User: What surface does this nanobody cover on its target, elongation factor 1-beta from a Candidatus Bathyarchaeota archaeon?

Target: MKERLVMVQLKIFPENNEVNLEKLKRDITSVLPQTMNIKKIVEEDLAYGYKVLKAFITMPEETEGGTTKLEEIISSVSGVTQVDVELVWRYEF

Starting nanobody: QVQLVESGGGLVQAGGSLRLSCAASGSLASIKVVGWYRQAPGKQRELVAAILDSIVTFYADSVKGRFTLSRDNAKNTVYLQMNSLKPEDTAVYYCNVFDRGDYWGQGTQVTVSS

Folding the sequences together gives this model.
Amino acid sequence: MKERLVMVQLKIFPENNEVNLEKLKRDITSVLPQTMNIKKIVEEDLAYGYKVLKAFITMPEETEGGTTKLEEIISSVSGVTQVDVELVWRYEF
Amino acid sequence: QVQLVESGGGLVQAGGSLRLSCAASGSLASIKVVGWYRQAPGKQRELVAAILDSIVTFYADSVKGRFTLSRDNAKNTVYLQMNSLKPEDTAVYYCNVFDRGDYWGQGTQVTVSS
Repeated sequence: MKERLVMVQLKIFPENNEVNLEKLKRDITSVLPQTMNIKKIVEEDLAYGYKVLKAFITMPEETEGGTTKLEEIISSVSGVTQVDVELVWRYEF
Repeated sequence: QVQLVESGGGLVQAGGSLRLSCAASGSLASIKVVGWYRQAPGKQRELVAAILDSIVTFYADSVKGRFTLSRDNAKNTVYLQMNSLKPEDTAVYYCNVFDRGDYWGQGTQVTVSS
């Protein structure tokens, strides 16, 4: 049976404005299990040189722990201080 | 509550173009996902294109390079520009909005003759 996917949109807060965002993107990519796939990461200016990341990640709808598992994985990355789930949407492509 | 009205469908020869419009009764700027689905006779409805948070747009592989999804927040309208149309694009096209739940338009027929 074909596995159903969800798109999870996350807002990822770096620890401060000195965090190397290109390195952070690579570190986030490296910690994800193979079932969780980054479709896009963009930078968003929040204030005075401080930027956040918006990440669009697919994962199986039936992932054990749901989005909490994804949040825990990304929160464990050095330089990440906060992770917010902004959207969970069925990815029916 | 969001009400959606599609327009712009019709009959077109293969290779031609159409632009579908979807007018929303509520502000699209606050809506997380806006997209287009289509359903051909005897087939399941399929997702064609979607834009998330006005940031990223995704397309089905069958329409990449030919279809372009865009938004006009001032007119509260979403467009699907369909170029290089093929007979297999024949379907009823539905506008969809997702924000905690789905809202659907009534659909607009697109027929592509060979």

Model: It covers a set of strands and an adjoining loop at the target's C-terminus. Target M7, V42, F56, L87, W89, Y91 and F93 offer hydrophobic surface, among polar Q9, K39, K40, K54, E86 and E92. All structures and outcomes here are computed predictions, not measurements. Numbering is sequential along each chain, not an antibody scheme. Each step mutates the parent, the best nanobody so far.

User: What about A50G/L52N/D53H in CDR2? A50 touches target W89, and L52 touches M7, F56, L87 and W89. D53 hydrogen-bonds to Q9 and forms a salt bridge with K54, near E86.

Model: This ranks far worse than the parent, with no reliable binding pose predicted. Removing nonpolar contact and a charge pair together may be too costly.

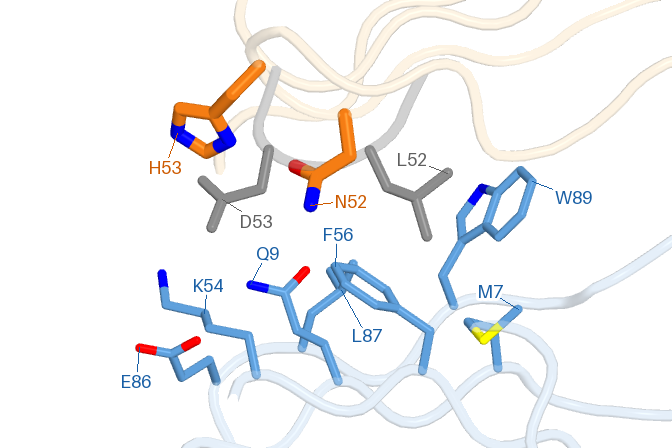
L52N and D53H overlaid on the parent's pose near target Q9, K54, F56 and W89, with old side chains gray, new ones orange and target residues blue. Throughout, dashed lines are the polar contacts of just the one model drawn; only those that persist from model to model count as bonds in the text.

User: And V33T/F98D/D102S? V33 in CDR1 and F98 in CDR3 both rest against target L87 and W89, while D102 has no stable contact.

Model: It is expected to hurt badly, and the nanobody cannot be placed with confidence. A hydroxyl and a carboxylate probably suit that greasy patch poorly.

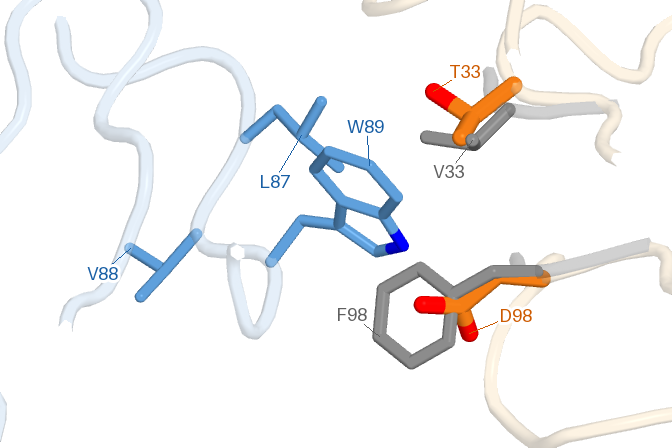
V33T and F98D on the parent's pose, beside target L87 and W89.

User: How about I55L/V56I/F58D in CDR2? I55 touches target V42 and F56, V56 touches K40 and F56, and F58 touches M7, K39, Y91 and F93.

Model: This outperforms the parent in silico and replaces it. D58 forms a salt bridge with target K39, hydrogen-bonds to Y91 and still touches F93. L55 makes a backbone hydrogen bond to K40, and I56 keeps the old contacts. The new polar bonds plausibly outweigh losses elsewhere, including binder Y37's hydrogen bond to E92, though no single mutation can be credited.

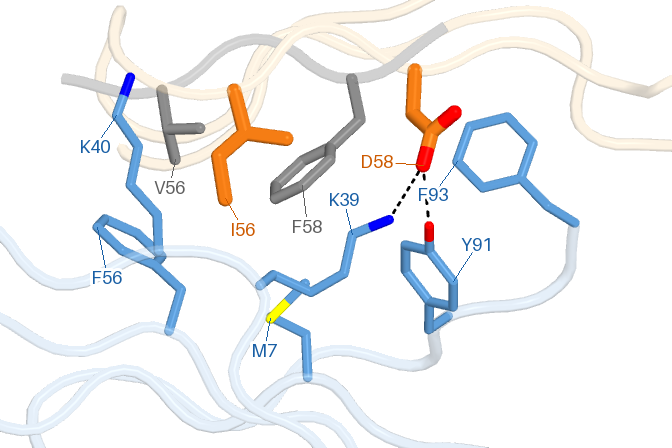
F58D and V56I among target K39, K40, F56, Y91 and F93.

User: What does A50I/L52I/Y59W do? A50 now touches target W89 and F93, L52 touches M7 and W89, and Y59 only grazes F93.

Model: It ranks much worse. I50 meets Y91 and F93 but leaves W89, I52 adds F56, and W59 still only brushes F93. Binder L47 also loses W89, and D53 loses its hydrogen bond to Q9. Extra bulk at 50 may disturb the fit.

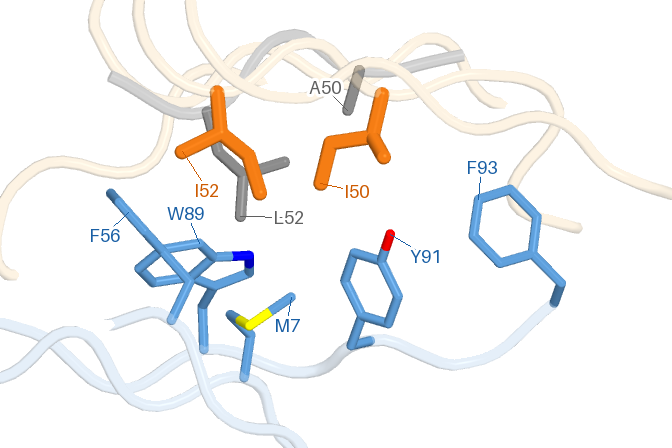
L52I and A50I near target M7, F56, W89 and F93.

User: And L52P/D58L/Y59L? L52 lies against target M7 and W89, D58 bonds to K39 and Y91, and Y59 skims F93.

Model: The variant underperforms badly in silico, and its pose shifts. P52 touches F56 and W89, L58 moves against M7, K40, F56 and W89, and L59 has no lasting contact. New bonds from binder Y37 and D102 to target R90 apparently cannot make up for the lost ones at 58.

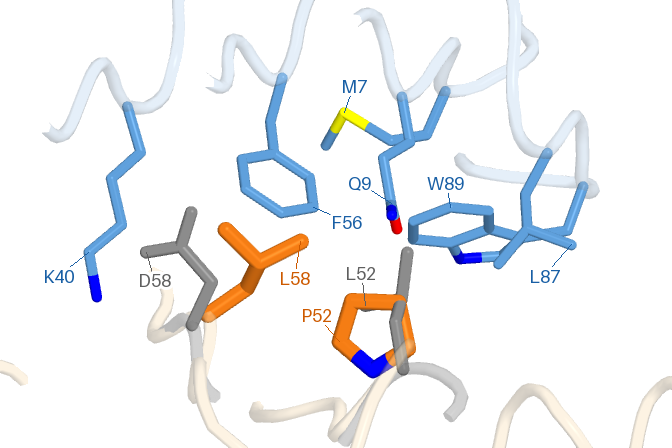
D58L and L52P near target M7, K40, F56 and W89, with the parent laid onto the new pose.

User: What about A50W/I56L/D58I? A50 sits against target W89 and F93, I56 against K40 and F56, and D58 pairs with K39 and Y91.

Model: These mutations are expected to hurt greatly, and no dependable pose emerges. Tryptophan may not fit in alanine's space, and isoleucine cannot make aspartate's polar bonds.

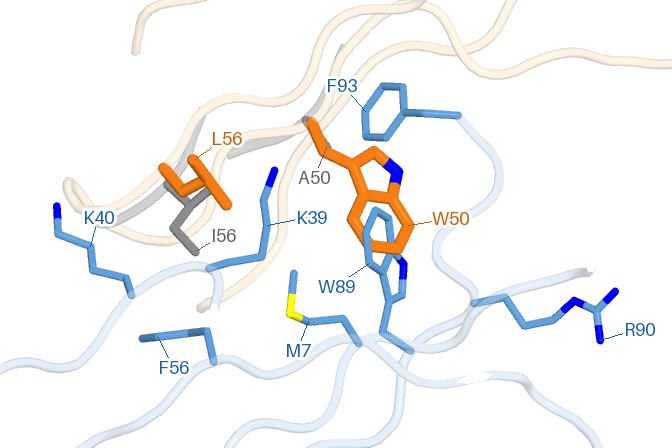
A50W and I56L on the parent's pose, near target K40, F56, W89 and F93.

User: How does I56V/D58E fare? I56 contacts target K40 and F56, and D58 contacts K39, Y91 and F93.

Model: It ranks far worse despite the conservative chemistry. V56 keeps both contacts. E58 still hydrogen-bonds to Y91 and touches F93, but the K39 salt bridge is gone. One extra methylene may put the charge in the wrong place.

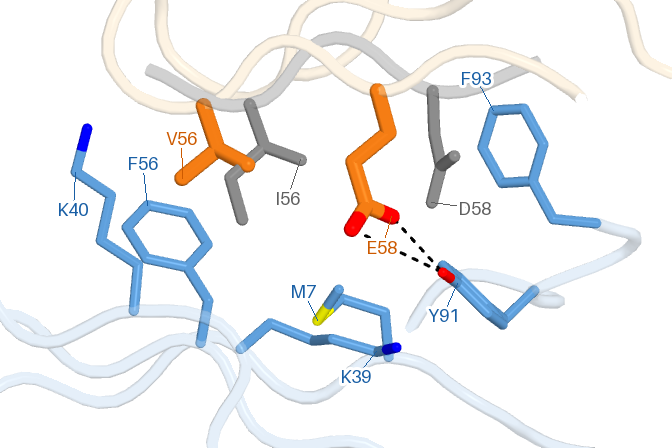
D58E and I56V beside target K39, K40, F56 and Y91.

User: And D58S/Y59H, replacing the partner of target K39 and Y91 and the tyrosine that brushes F93?

Model: The pair underperforms heavily in silico, leaving the pose uncertain. Serine can hydrogen-bond but has no charge to offer K39, which may be the problem.

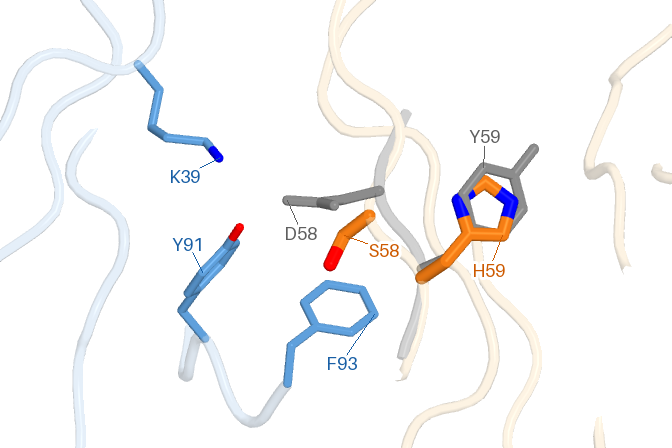
D58S and Y59H on the parent's pose, by target K39, Y91 and F93.

User: What about D53Y/L55H/F98L? D53 bonds to target Q9 and K54, L55 contacts K40 and F56, and F98 lies against L87 and W89.

Model: This ranks much worse, without a trustworthy pose. It removes a charge, makes 55 more polar and takes an aromatic ring from beside W89. Any of these could contribute.

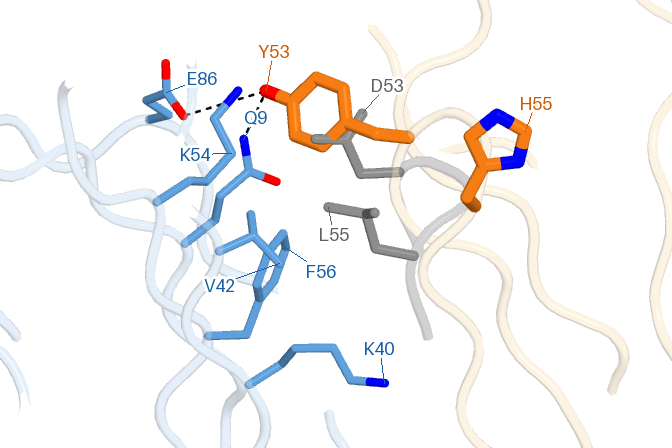
D53Y and L55H near target Q9, K40, K54 and F56.

User: And D58V/Y59L/F98M? D58 bonds to target K39 and Y91, Y59 grazes F93, and F98 covers L87 and W89.

Model: It is expected to hurt severely, and the predicted placement is unreliable. Valine cannot pair with K39, and flexible methionine may cover W89 less well than a flat ring.

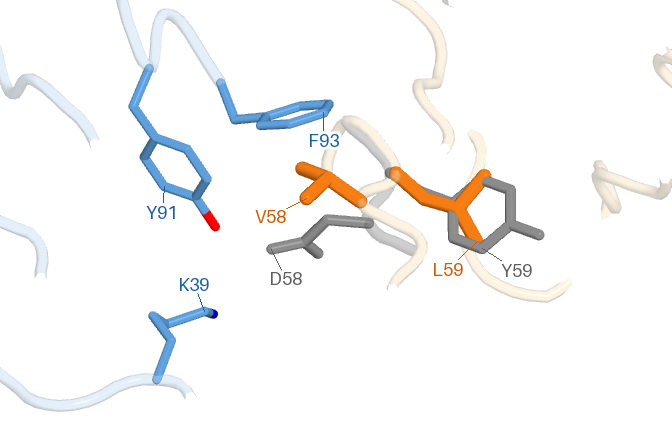
D58V and Y59L on the parent's pose, beside target K39, Y91 and F93.

User: What does L52V/S54A/I56V do? L52 touches target M7 and W89, binder S54 has no regular partner, and I56 touches K40 and F56.

Model: It ranks better and becomes the parent. V52 keeps M7 and W89 and adds F56, A54 makes no consistent contact, and V56 retains K40 and F56. Smaller side chains may let CDR2 settle more snugly, since I52 also reaches F56 yet its variant ranks far worse. Finding I56V here also suggests that D58E is the liability in I56V/D58E.

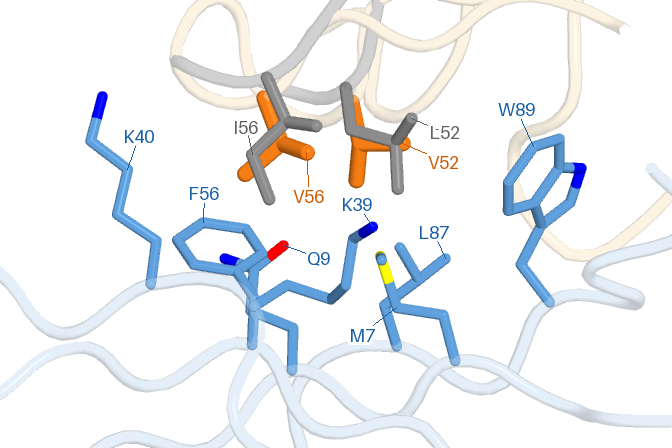
L52V and I56V among target M7, K40, F56 and W89.

User: How about V33L/D58V? V33 meets target L87 and W89, and D58 meets K39, Y91 and F93.

Model: This underperforms by a wide margin in silico, with no settled pose. The polar bonds at 58 are again impossible, and leucine may also crowd W89.

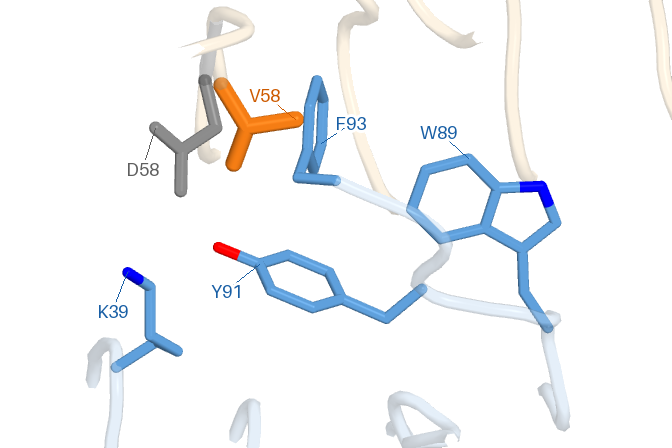
D58V on the parent's pose, near target K39, Y91 and F93.

User: And A50Y/D58K/Y59G? A50 touches target W89, D58 pairs with K39 and Y91, and Y59 skims F93.

Model: The variant ranks far worse and cannot be positioned reliably. Lysine at 58 would face the like charge of K39, while tyrosine at 50 probably needs more room than W89 leaves.

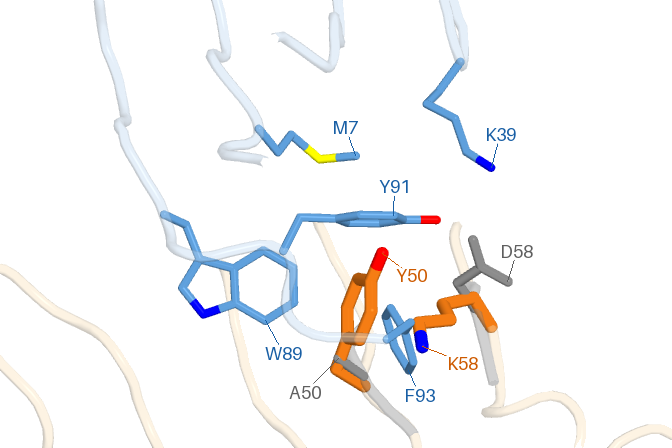
D58K and A50Y on the parent's pose, near target K39, W89 and Y91.

User: What about K32L/L55I/D58I? K32 in CDR1 touches target L87, L55 contacts K40 and F56, and D58 bonds to K39 and Y91.

Model: It is expected to hurt a great deal, and no convincing pose appears. Loss of the aspartate is the likeliest cause, as several other poorly ranked variants share it.

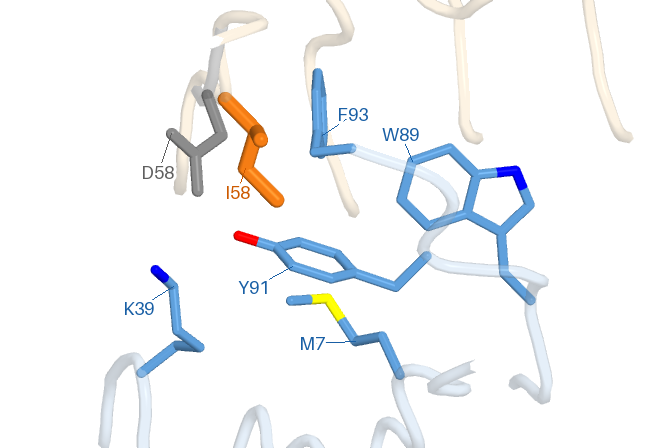
D58I on the parent's pose, beside target K39, Y91 and F93.

User: And D53S/V56L/F98Y? D53 bonds to target Q9 and K54, V56 touches K40 and F56, and F98 touches L87 and W89.

Model: It ranks about level with the parent, which stays. S53 keeps the Q9 hydrogen bond without the K54 salt bridge, L56 adds M7, and Y98 keeps both contacts. Elsewhere, binder Y37 regains its bond to E92, while V33 loses L87 and V52 loses M7. The salt bridge seems dispensable here, or the gains offset it.

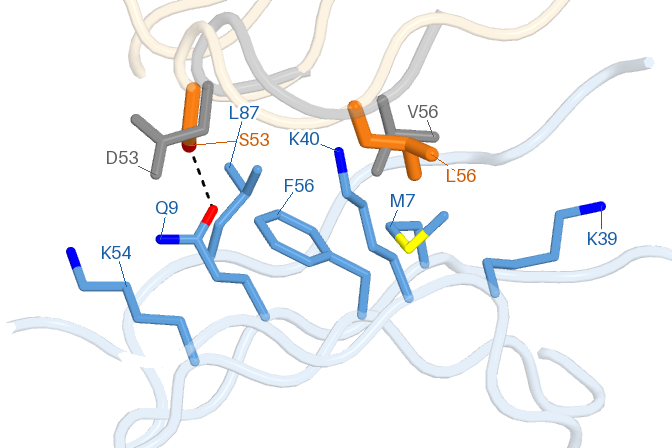
V56L and D53S near target M7, Q9, K40, K54 and F56.

User: What does K32Y/L55I do? K32 leans on target L87, while L55 touches F56 and makes a backbone hydrogen bond to K40.

Model: The pair is expected to help and is carried forward. I55 keeps those contacts and adds V42, whereas Y32 has no stable partner. Binder D53 now lies near the like charge of E86. Fuller coverage of V42 may explain the gain, although the contacts leave tyrosine's role unexplained.

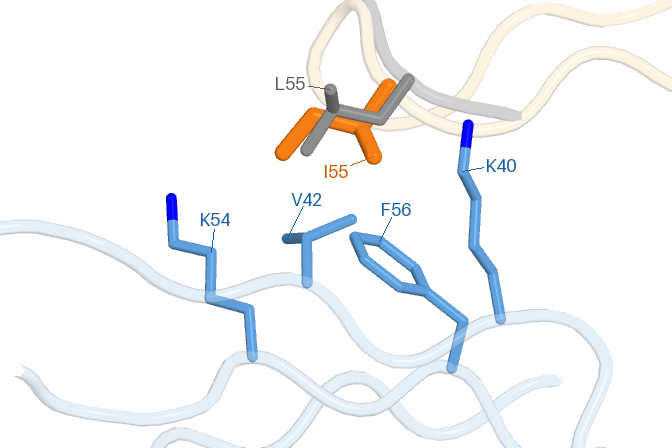
L55I beside target K40, V42 and F56.

User: How about I31R/D53Q? I31 in CDR1 touches target E86 and L87. D53 bonds to Q9 and K54, touches F56 and sits near E86.

Model: This underperforms sharply in silico. R31 finds no lasting contact, even with E86. Q53 keeps Q9 and F56 and adds L87, but loses the salt bridge. The D53S variant loses it too and holds level, so the lost packing at 31 or glutamine's greater length may matter more.

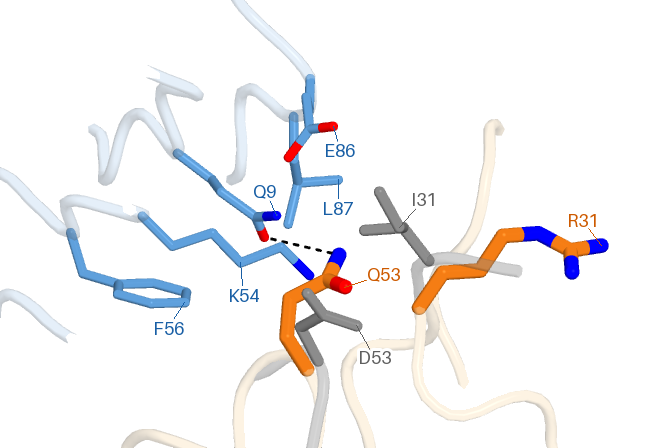
D53Q and I31R near target Q9, K54, E86 and L87.

User: Which design is best overall?

Model: The one from the K32Y/L55I step: QVQLVESGGGLVQAGGSLRLSCAASGSLASIYVVGWYRQAPGKQRELVAAIVDAIVTDYADSVKGRFTLSRDNAKNTVYLQMNSLKPEDTAVYYCNVFDRGDYWGQGTQVTVSS

It ranks far better than the start and has a confidently predicted interface. Positions 55 and 56 are back to their starting residues, so the net change is K32Y/L52V/S54A/F58D.

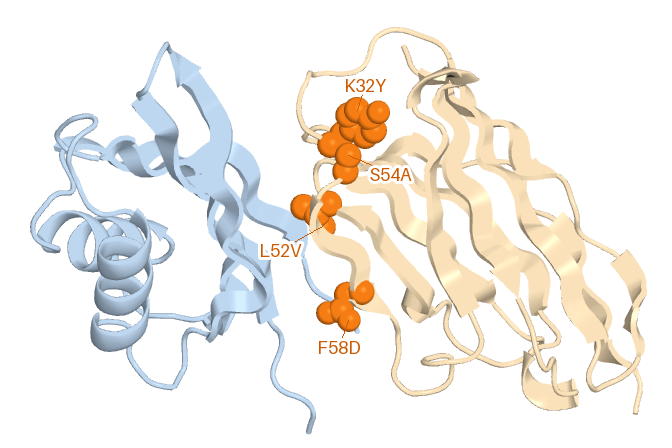
The final complex, with the target pale blue, the binder pale orange and side chains that differ from the start as orange spheres.

User: What does this target want from a binder?

Model: The predictions favor a close hydrophobic fit with well-placed polar partners, although the mutations come in groups, so individual preferences are inferences.

The clearest is aspartate at binder 58, pairing with target K39 and Y91. Every step that replaces it ranks far worse, even with glutamate. At 53, a short polar side chain suits target Q9: aspartate also pairs with K54, and serine appears tolerated.

Around target W89, the predictions favor small A50, compact V33 and V52, L47 and an aromatic ring at 98. Binder I55 and V56 cover target F56 and its neighbors, and I31 covers L87.

They disfavor glycine or bulky residues at 50, larger side chains at 53, polar or charged replacements on the L87 and W89 patch, and giving up the charge that faces K39.